The target was a putative pre-16S rRNA nuclease, or possibly one domain of it: MRKIALDVGDKTIGVAVSDELLLTANGITTISRVGIRKDAGKIMDYIKEYNCDTVVIGLPKKLDGTDSIQTEKVYEFKTMLENKLRSSGMADIAVVFQDERLTTVMAERILIEADLSRKKRKDVIDKQAAVLILQGYLDKLAFERKQQN

Starting nanobody, numbered sequentially along the chain: QVQLVESGGGLVQAGGSLRLSCAVSGRTFGNNNMGWFRQAPGKEREFVATIIGILDITLYADSVKGRFTISRDTAKNMVFLQMNSLKIEDTALYYCAVSPGGGFYGFLSAEGYNYWGQGTQVTVSS

Modelled complex:
Amino acid sequence: MRKIALDVGDKTIGVAVSDELLLTANGITTISRVGIRKDAGKIMDYIKEYNCDTVVIGLPKKLDGTDSIQTEKVYEFKTMLENKLRSSGMADIAVVFQDERLTTVMAERILIEADLSRKKRKDVIDKQAAVLILQGYLDKLAFERKQQN
Amino acid sequence: QVQLVESGGGLVQAGGSLRLSCAVSGRTFGNNNMGWFRQAPGKEREFVATIIGILDITLYADSVKGRFTISRDTAKNMVFLQMNSLKIEDTALYYCAVSPGGGFYGFLSAEGYNYWGQGTQVTVSS
Repeated sequence: MRKIALDVGDKTIGVAVSDELLLTANGITTISRVGIRKDAGKIMDYIKEYNCDTVVIGLPKKLDGTDSIQTEKVYEFKTMLENKLRSSGMADIAVVFQDERLTTVMAERILIEADLSRKKRKDVIDKQAAVLILQGYLDKLAFERKQQN
Repeated sequence: QVQLVESGGGLVQAGGSLRLSCAVSGRTFGNNNMGWFRQAPGKEREFVATIIGILDITLYADSVKGRFTISRDTAKNMVFLQMNSLKIEDTALYYCAVSPGGGFYGFLSAEGYNYWGQGTQVTVSS
């Protein structure tokens, strides 16, 4: 079964989905937000369409590990989605957080090596945020599988 | 089954140009890393160029930077290497490679790739 990742922002939600082998994250769409309840409904449609068993929500903590104002809004969205999943008979779908900091730092280093300007680096990272969240989660799962033999 | 087939190699005079192609079949690769490596006789396989799929950016070995350009056509599932200003030391068997997934680890070394072609020979004469 696939994994789906969300980059929850004020105006948009970035959406990415994995392959069935859990190797590669792919961008699907960017949703224009219209209201938390309706937004969660759209996410449930993607969960069903792609047959996902896990929702991965990016957690935009500050570099020192403290929460931001945006982090609180992300907690609110997670709670709404979990409530909607439960009420719709989809309570077995896991909703988890993924810390964005490590994958973002690694992507930034690669983009600096490629000589992109600060403006272009920000544009790339912002555009690919949901994909980066999901790929970081998939990499974590792959590392955990190697540890288990 | 995944297959990678390189073409476009040959004999060329120093200062000349060649364009290598790599056709990838058996599976669609979207955000995988796709790269070129080369191996001269008696040496280990060395990194030439890669596309980091998720970021859609290119990286090059210092020895080829400014002379070689890697590109891809995702619709045709193909990777290309444009080689300009060729030098005698560019003589090698050139391999196309694709990573197993979209991860950011090992993309500058052969260990980060698990799908390989048979190679195409590039020979640069003086």

All structures and binding effects here were computed rather than measured, and may be mistaken.

## Step 1: positions 59 and 102

The first binder mutations were leucine 59 to isoleucine and glycine 102 to proline. Leu59 (CDR2) lay against target Glu113 and Ala114, while Gly102 (CDR3) shared a backbone hydrogen bond with target Leu23. In this variant, the predicted interaction was greatly weakened. No reliable pose emerged. Proline restricts the backbone and lacks an amide hydrogen, so it may have broken that bond, though either mutation could be responsible.

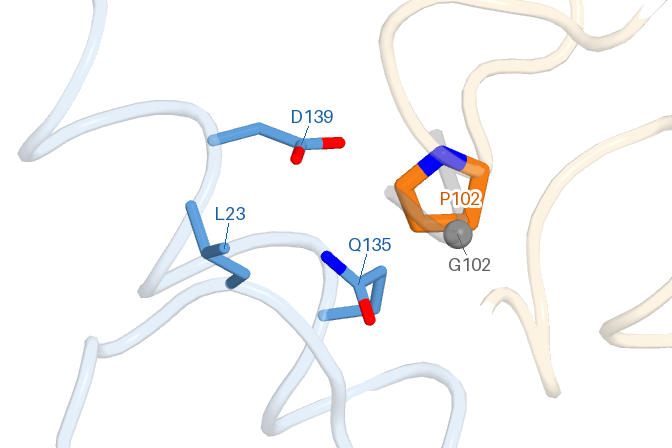
Glycine 102 to proline, with the old residue gray, the new one orange, and target Leu23, Gln135 and Asp139 blue. Throughout, dashed lines are the polar contacts of just the one model drawn; the text goes by what most predictions agree on, which may be fewer bonds.

## Step 2: positions 31 and 58

Next came asparagine 31 to isoleucine and threonine 58 to aspartate. Asn31 (CDR1) hydrogen-bonded to the backbone of target Ala25, and Thr58 (CDR2) grazed target Ala114. For predicted binding, the pair was very harmful. The binder could not be placed confidently. Isoleucine's side chain cannot hydrogen-bond, but the added charge might also have mattered.

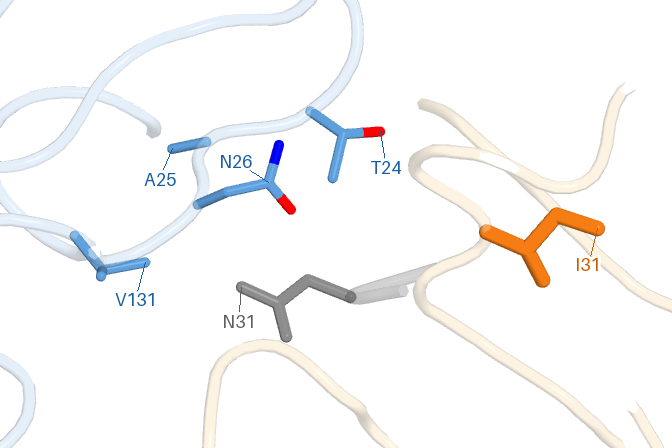
Asparagine 31 to isoleucine, overlaid on the earlier pose, near target Thr24, Ala25 and Asn26.

## Step 3: position 54

Isoleucine 54 to lysine changed a CDR2 residue nestled against Val131, Leu132 and Gln135 on a target helix. The short version: likely much worse binding. There was no dependable pose, but burying a charge against this largely hydrophobic patch was probably costly.

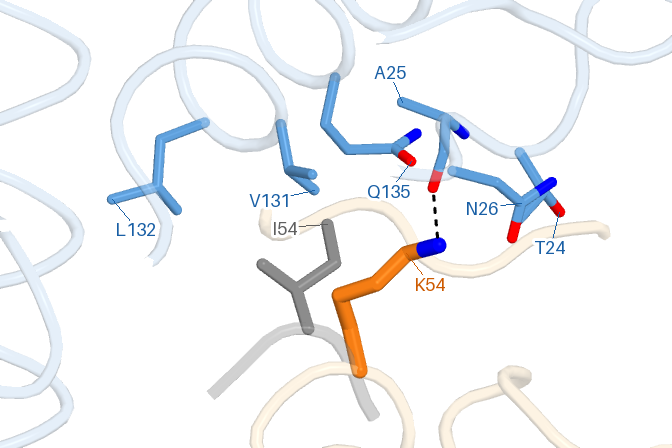
Isoleucine 54 to lysine, near target Val131, Leu132 and Gln135.

## Step 4: positions 54 and 101

Isoleucine 54 to tyrosine, at the same patch, was evaluated with glycine 101 to glutamine, where CDR3 brushed target Leu23 and Thr24. This binder was predicted to bind far more weakly than the working design. No convincing complex formed. Both mutations added bulk, so either might have caused crowding.

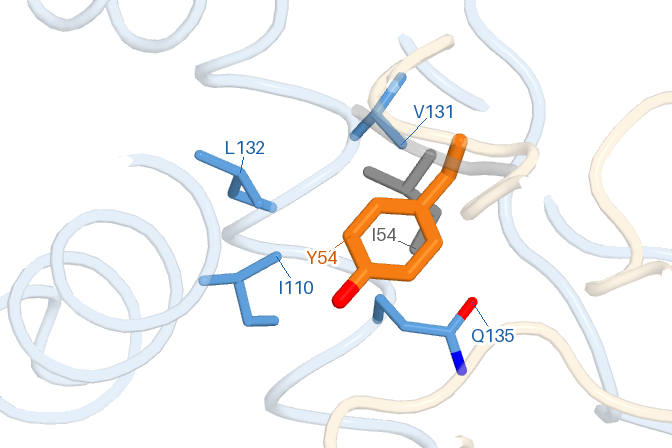
Isoleucine 54 to tyrosine, near target Ile110, Val131, Leu132 and Gln135.

## Step 5: position 31

Asparagine 31 to glutamate replaced only the residue bonded to target Ala25. The mutation was expected to leave the binder far less able to bind. Its pose was uncertain. Glutamate's charged side chain cannot donate a hydrogen bond as asparagine's amide can, which suggested that polarity alone was not enough.

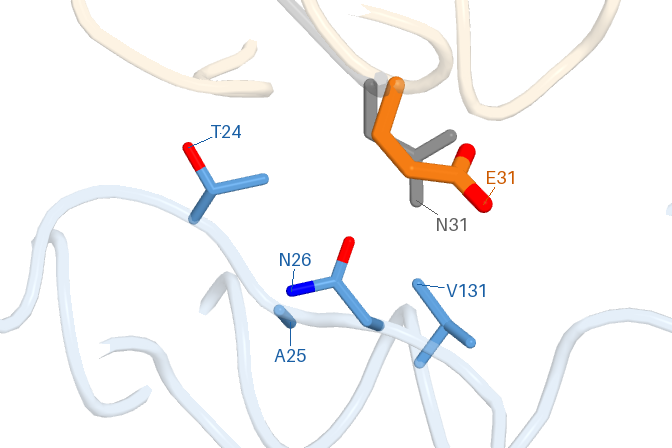
Asparagine 31 to glutamate, near target Thr24, Ala25 and Asn26.

## Step 6: positions 100 and 102

Proline 100 to glutamate and glycine 102 to alanine both fell in CDR3 beside target Leu23, which Pro100 touched lightly and Gly102 held by its backbone. In this variant, the predicted interaction was roughly preserved, and the working design stayed unchanged.

Glu100 rested on target Leu23, and Ala102 traded the backbone bond for contact with target Thr24. Among other shifts, binder Arg27 lost its salt bridge to target Asp19, and binder Asn31 gained a backbone hydrogen bond to target Asn26. Gains and losses may have cancelled.

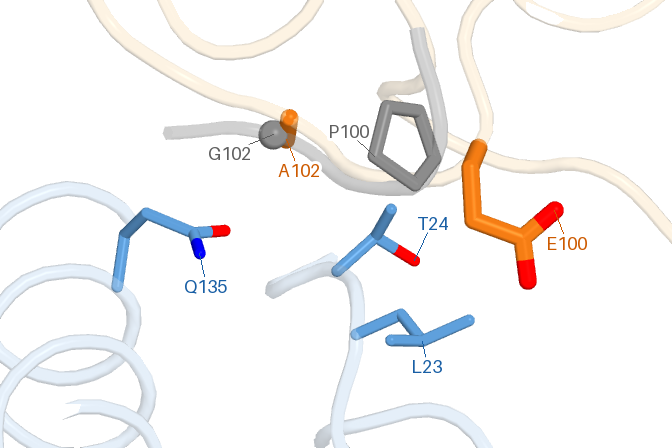
Proline 100 to glutamate and glycine 102 to alanine, near target Leu23 and Thr24.

## Step 7: positions 100 and 108

Proline 100 to arginine came with leucine 108 to serine, also in CDR3. Pro100 skimmed target Leu23, while Leu108 had no lasting contact. For predicted binding, the pair was beneficial, and both entered the working design.

Arg100 packed against target Leu23, presumably through its aliphatic stem, and Ser108 stayed off the interface. Binder Ile54 and Asn31 gained backbone hydrogen bonds to target Gln128 and Asn26, respectively, although the Arg27 salt bridge disappeared. Glutamate had also reached Leu23, so that packing alone may not explain the gain.

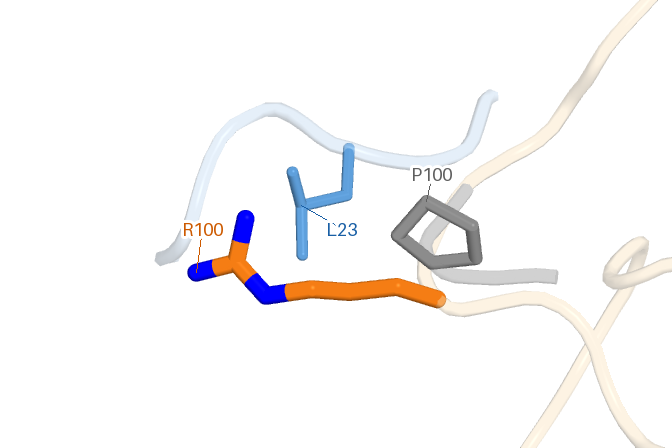
Proline 100 to arginine, beside target Leu23.

## Step 8: positions 59 and 104

Leucine 59 to threonine accompanied phenylalanine 104 to tryptophan. Leu59 covered target Glu113 and Ala114, while Phe104 (CDR3) sat among target Thr103, Met106, Ala107, Ile110 and Leu132. In short: much worse binding was predicted.

Thr59 only grazed target Ala114, and Trp104 kept all its partners except Thr103. Lost packing at 59 or an awkward fit of the larger ring could be to blame.

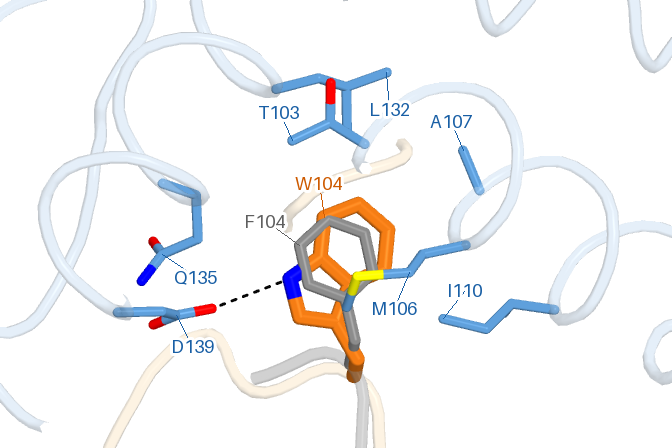
Phenylalanine 104 to tryptophan, among target Met106, Ala107, Ile110 and Leu132.

## Step 9: positions 55 and 102

Leucine 55 to phenylalanine was evaluated with glycine 102 to valine. Leu55 (CDR2) was surrounded by target Ala107, Ile110, Leu111, Val124 and Leu132, and Gly102 bonded to target Leu23. This binder was computed to bind far more weakly than the working design. No trustworthy pose resulted. The ring may have overfilled the hydrophobic pocket, or branched valine may have strained CDR3.

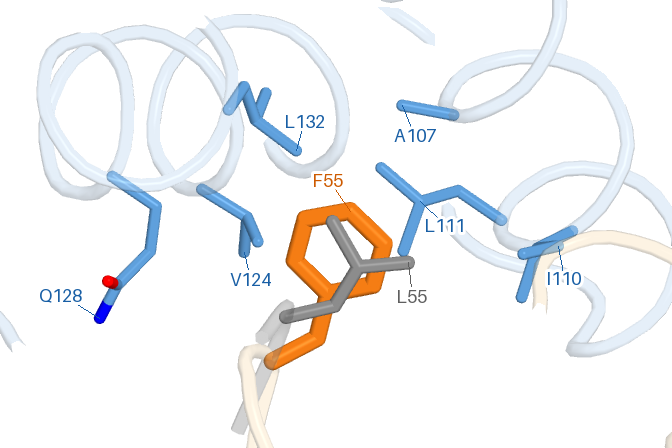
Leucine 55 to phenylalanine, among target Ala107, Ile110, Leu111, Val124 and Leu132.

## Step 10: positions 31 and 55

Asparagine 31 to leucine and leucine 55 to glutamate altered the link to target Ala25 and Asn26 and the occupant of that pocket. Together they were expected to leave the binder much less able to bind.

Leu31 touched target Thr24 and Asn26 without hydrogen bonds. Glu55 bonded to target Gln128 but kept only Val124 from the pocket, and binder Gly102 lost its backbone bond. Each site seemed to have received the chemistry better suited to the other.

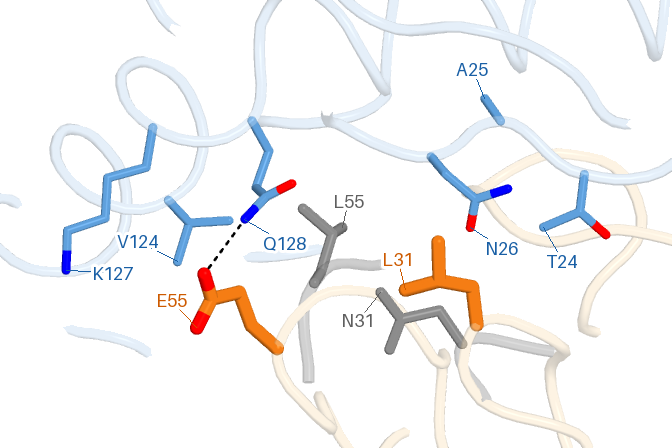
Asparagine 31 to leucine and leucine 55 to glutamate, with the old binder overlaid on the new pose, near target Thr24, Asn26, Val124 and Gln128.

## Step 11: positions 31 and 102

Asparagine 31 to histidine and glycine 102 to histidine replaced the residues holding the target backbone at Ala25 and Leu23. In this variant, the modelled interaction was sharply weakened.

His31 kept the Ala25 bond, but His102 went to target Gln135 and Asp139, and binder Arg100 also left Leu23. The new contacts apparently could not make up for releasing that target loop, though His31 may have shared the blame.

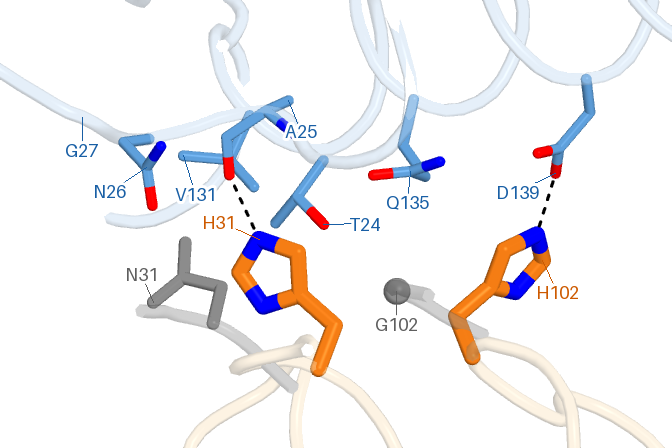
Asparagine 31 to histidine and glycine 102 to histidine, near target Ala25, Gln135 and Asp139.

## Step 12: positions 29 and 107

Phenylalanine 29 to serine was paired with phenylalanine 107 to histidine. Phe29 (CDR1) had no stable contact, and Phe107 (CDR3) leaned on target Ile110. For binding, the pair was predicted to be beneficial, and both were carried forward.

Ser29 hydrogen-bonded to target Asn26, which lost its bond to binder Asn31, while His107 stayed on Ile110. Binder Ile54 and Ile57 regained target Leu132 and Leu116, respectively. A small hydroxyl group plausibly suited the polar target strand, but neither mutation was tried alone.

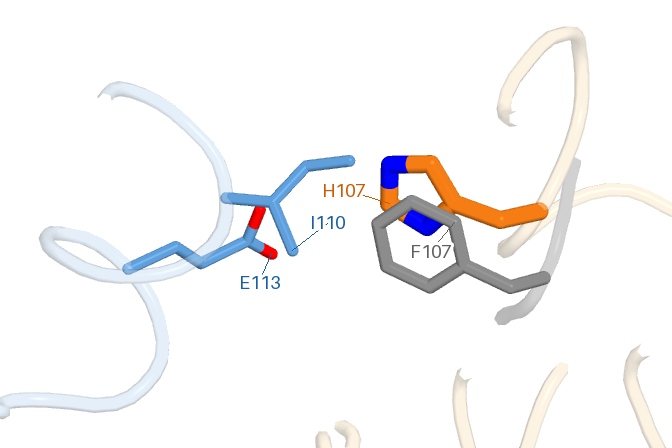
Phenylalanine 107 to histidine, near target Ile110 and Glu113.

## Step 13: positions 27 and 52

This step combined arginine 27 to lysine with isoleucine 52 to proline. Arg27 (CDR1) sat near the like charge of target Arg2, and Ile52 (CDR2) just reached target Ile110. The short version: likely far worse binding.

Neither new residue held a contact. Binder Ser29, Ile54 and Leu55 lost target Asn26, Val131 and Val124, respectively, perhaps because proline distorted CDR2 and shifted the binder.

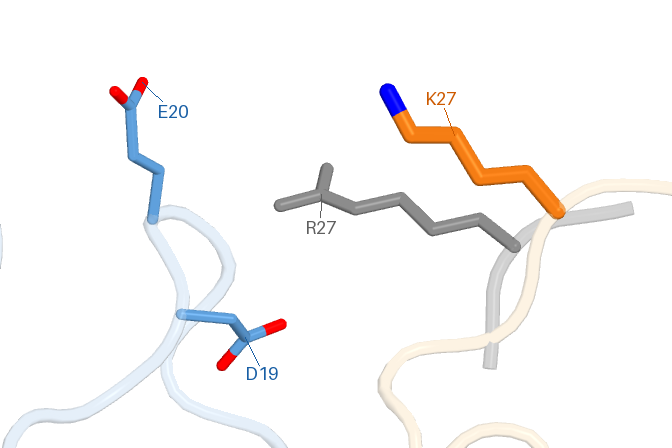
Arginine 27 to lysine, with target Asp19 and Glu20.

## Step 14: position 107

Histidine 107 to tyrosine, at the contact with target Ile110, was evaluated alone. This binder was predicted to bind more weakly than the working design.

Tyr107 kept Ile110 and added a hydrogen bond to target Glu113, but binder Ile54 lost target Leu132. A bond that competes with water may have been worth less than that packing.

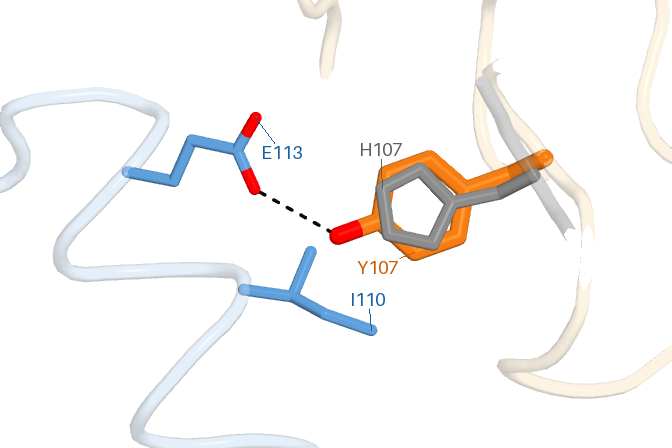
Histidine 107 to tyrosine, near target Ile110 and Glu113.

## Step 15: position 57

Isoleucine 57 to valine trimmed a CDR2 side chain resting on target Leu111 and Leu116. The mutation was expected to leave the binder better able to bind, and it joined the working design.

Val57 kept both contacts and added target Ala114, suggesting that the shorter hydrophobic group settled more snugly at the end of the target helix.

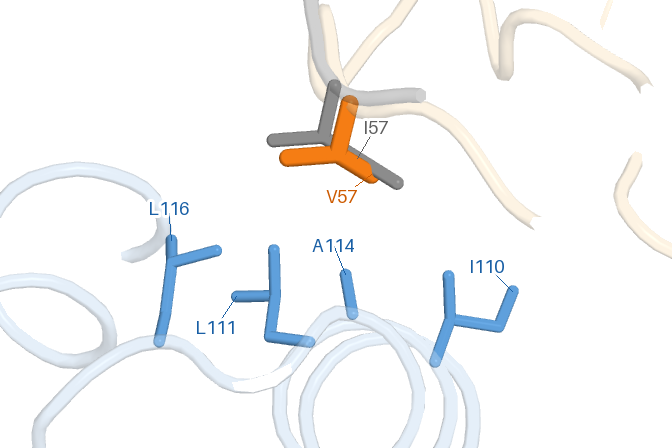
Isoleucine 57 to valine, near target Leu111, Ala114 and Leu116.

## Step 16: positions 107 and 114

Histidine 107 to tyrosine returned alongside asparagine 114 to glycine. His107 lay on target Ile110, and binder Asn114 (CDR3) had no persistent contact. In this variant, the predicted interaction was essentially preserved, and neither mutation was kept.

Tyr107 again bonded to target Glu113. Binder Asn32 and Gly102 gained hydrogen bonds to target Thr24, while Arg100 lost target Leu23. The contacts did not settle why tyrosine was tolerated this time.

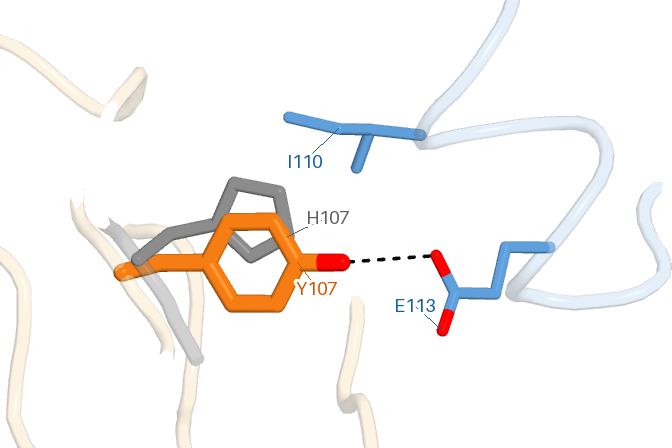
Histidine 107 to tyrosine, beside target Ile110 and Glu113.

## The resulting design

The best design came from step 15 and was predicted to bind far better than the start. It carried phenylalanine 29 to serine, isoleucine 57 to valine, proline 100 to arginine, phenylalanine 107 to histidine and leucine 108 to serine.

Final sequence: QVQLVESGGGLVQAGGSLRLSCAVSGRTSGNNNMGWFRQAPGKEREFVATIIGILDVTLYADSVKGRFTISRDTAKNMVFLQMNSLKIEDTALYYCAVSRGGGFYGHSSAEGYNYWGQGTQVTVSS

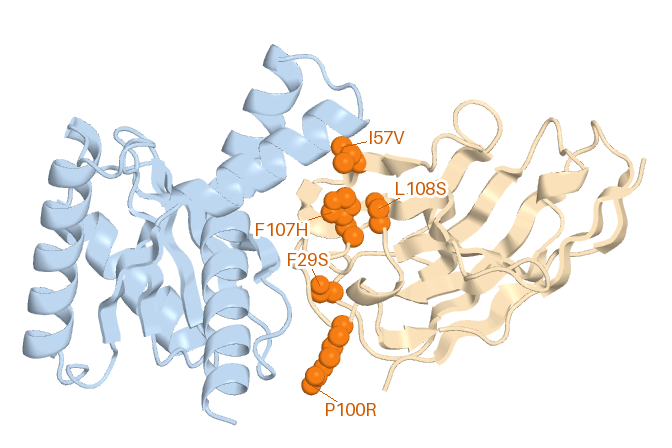
The whole final complex, with the target pale blue, the binder pale orange and side chains that differ from the start as orange spheres.

The predictions favored closely fitted hydrophobic side chains against the target helices bearing Ile110, Leu111, Val131 and Leu132. Binder Ile54, Leu55 and Phe104 formed the core, flanked by Val57, Leu59 and the ring of His107. Along target Leu23 to Asn26, they favored compact hydrogen-bonding partners in binder Ser29, Asn31 and the Gly102 backbone, with the long Arg100 side chain lying on Leu23.

They disfavored variants with charge or larger rings in the core, any tested replacement of Asn31, proline at 52, or anything larger than alanine at 102, though much of that evidence came from paired mutations. An extra hydrogen bond at the edge did not reliably help, so preserving the core packing looked the safer priority.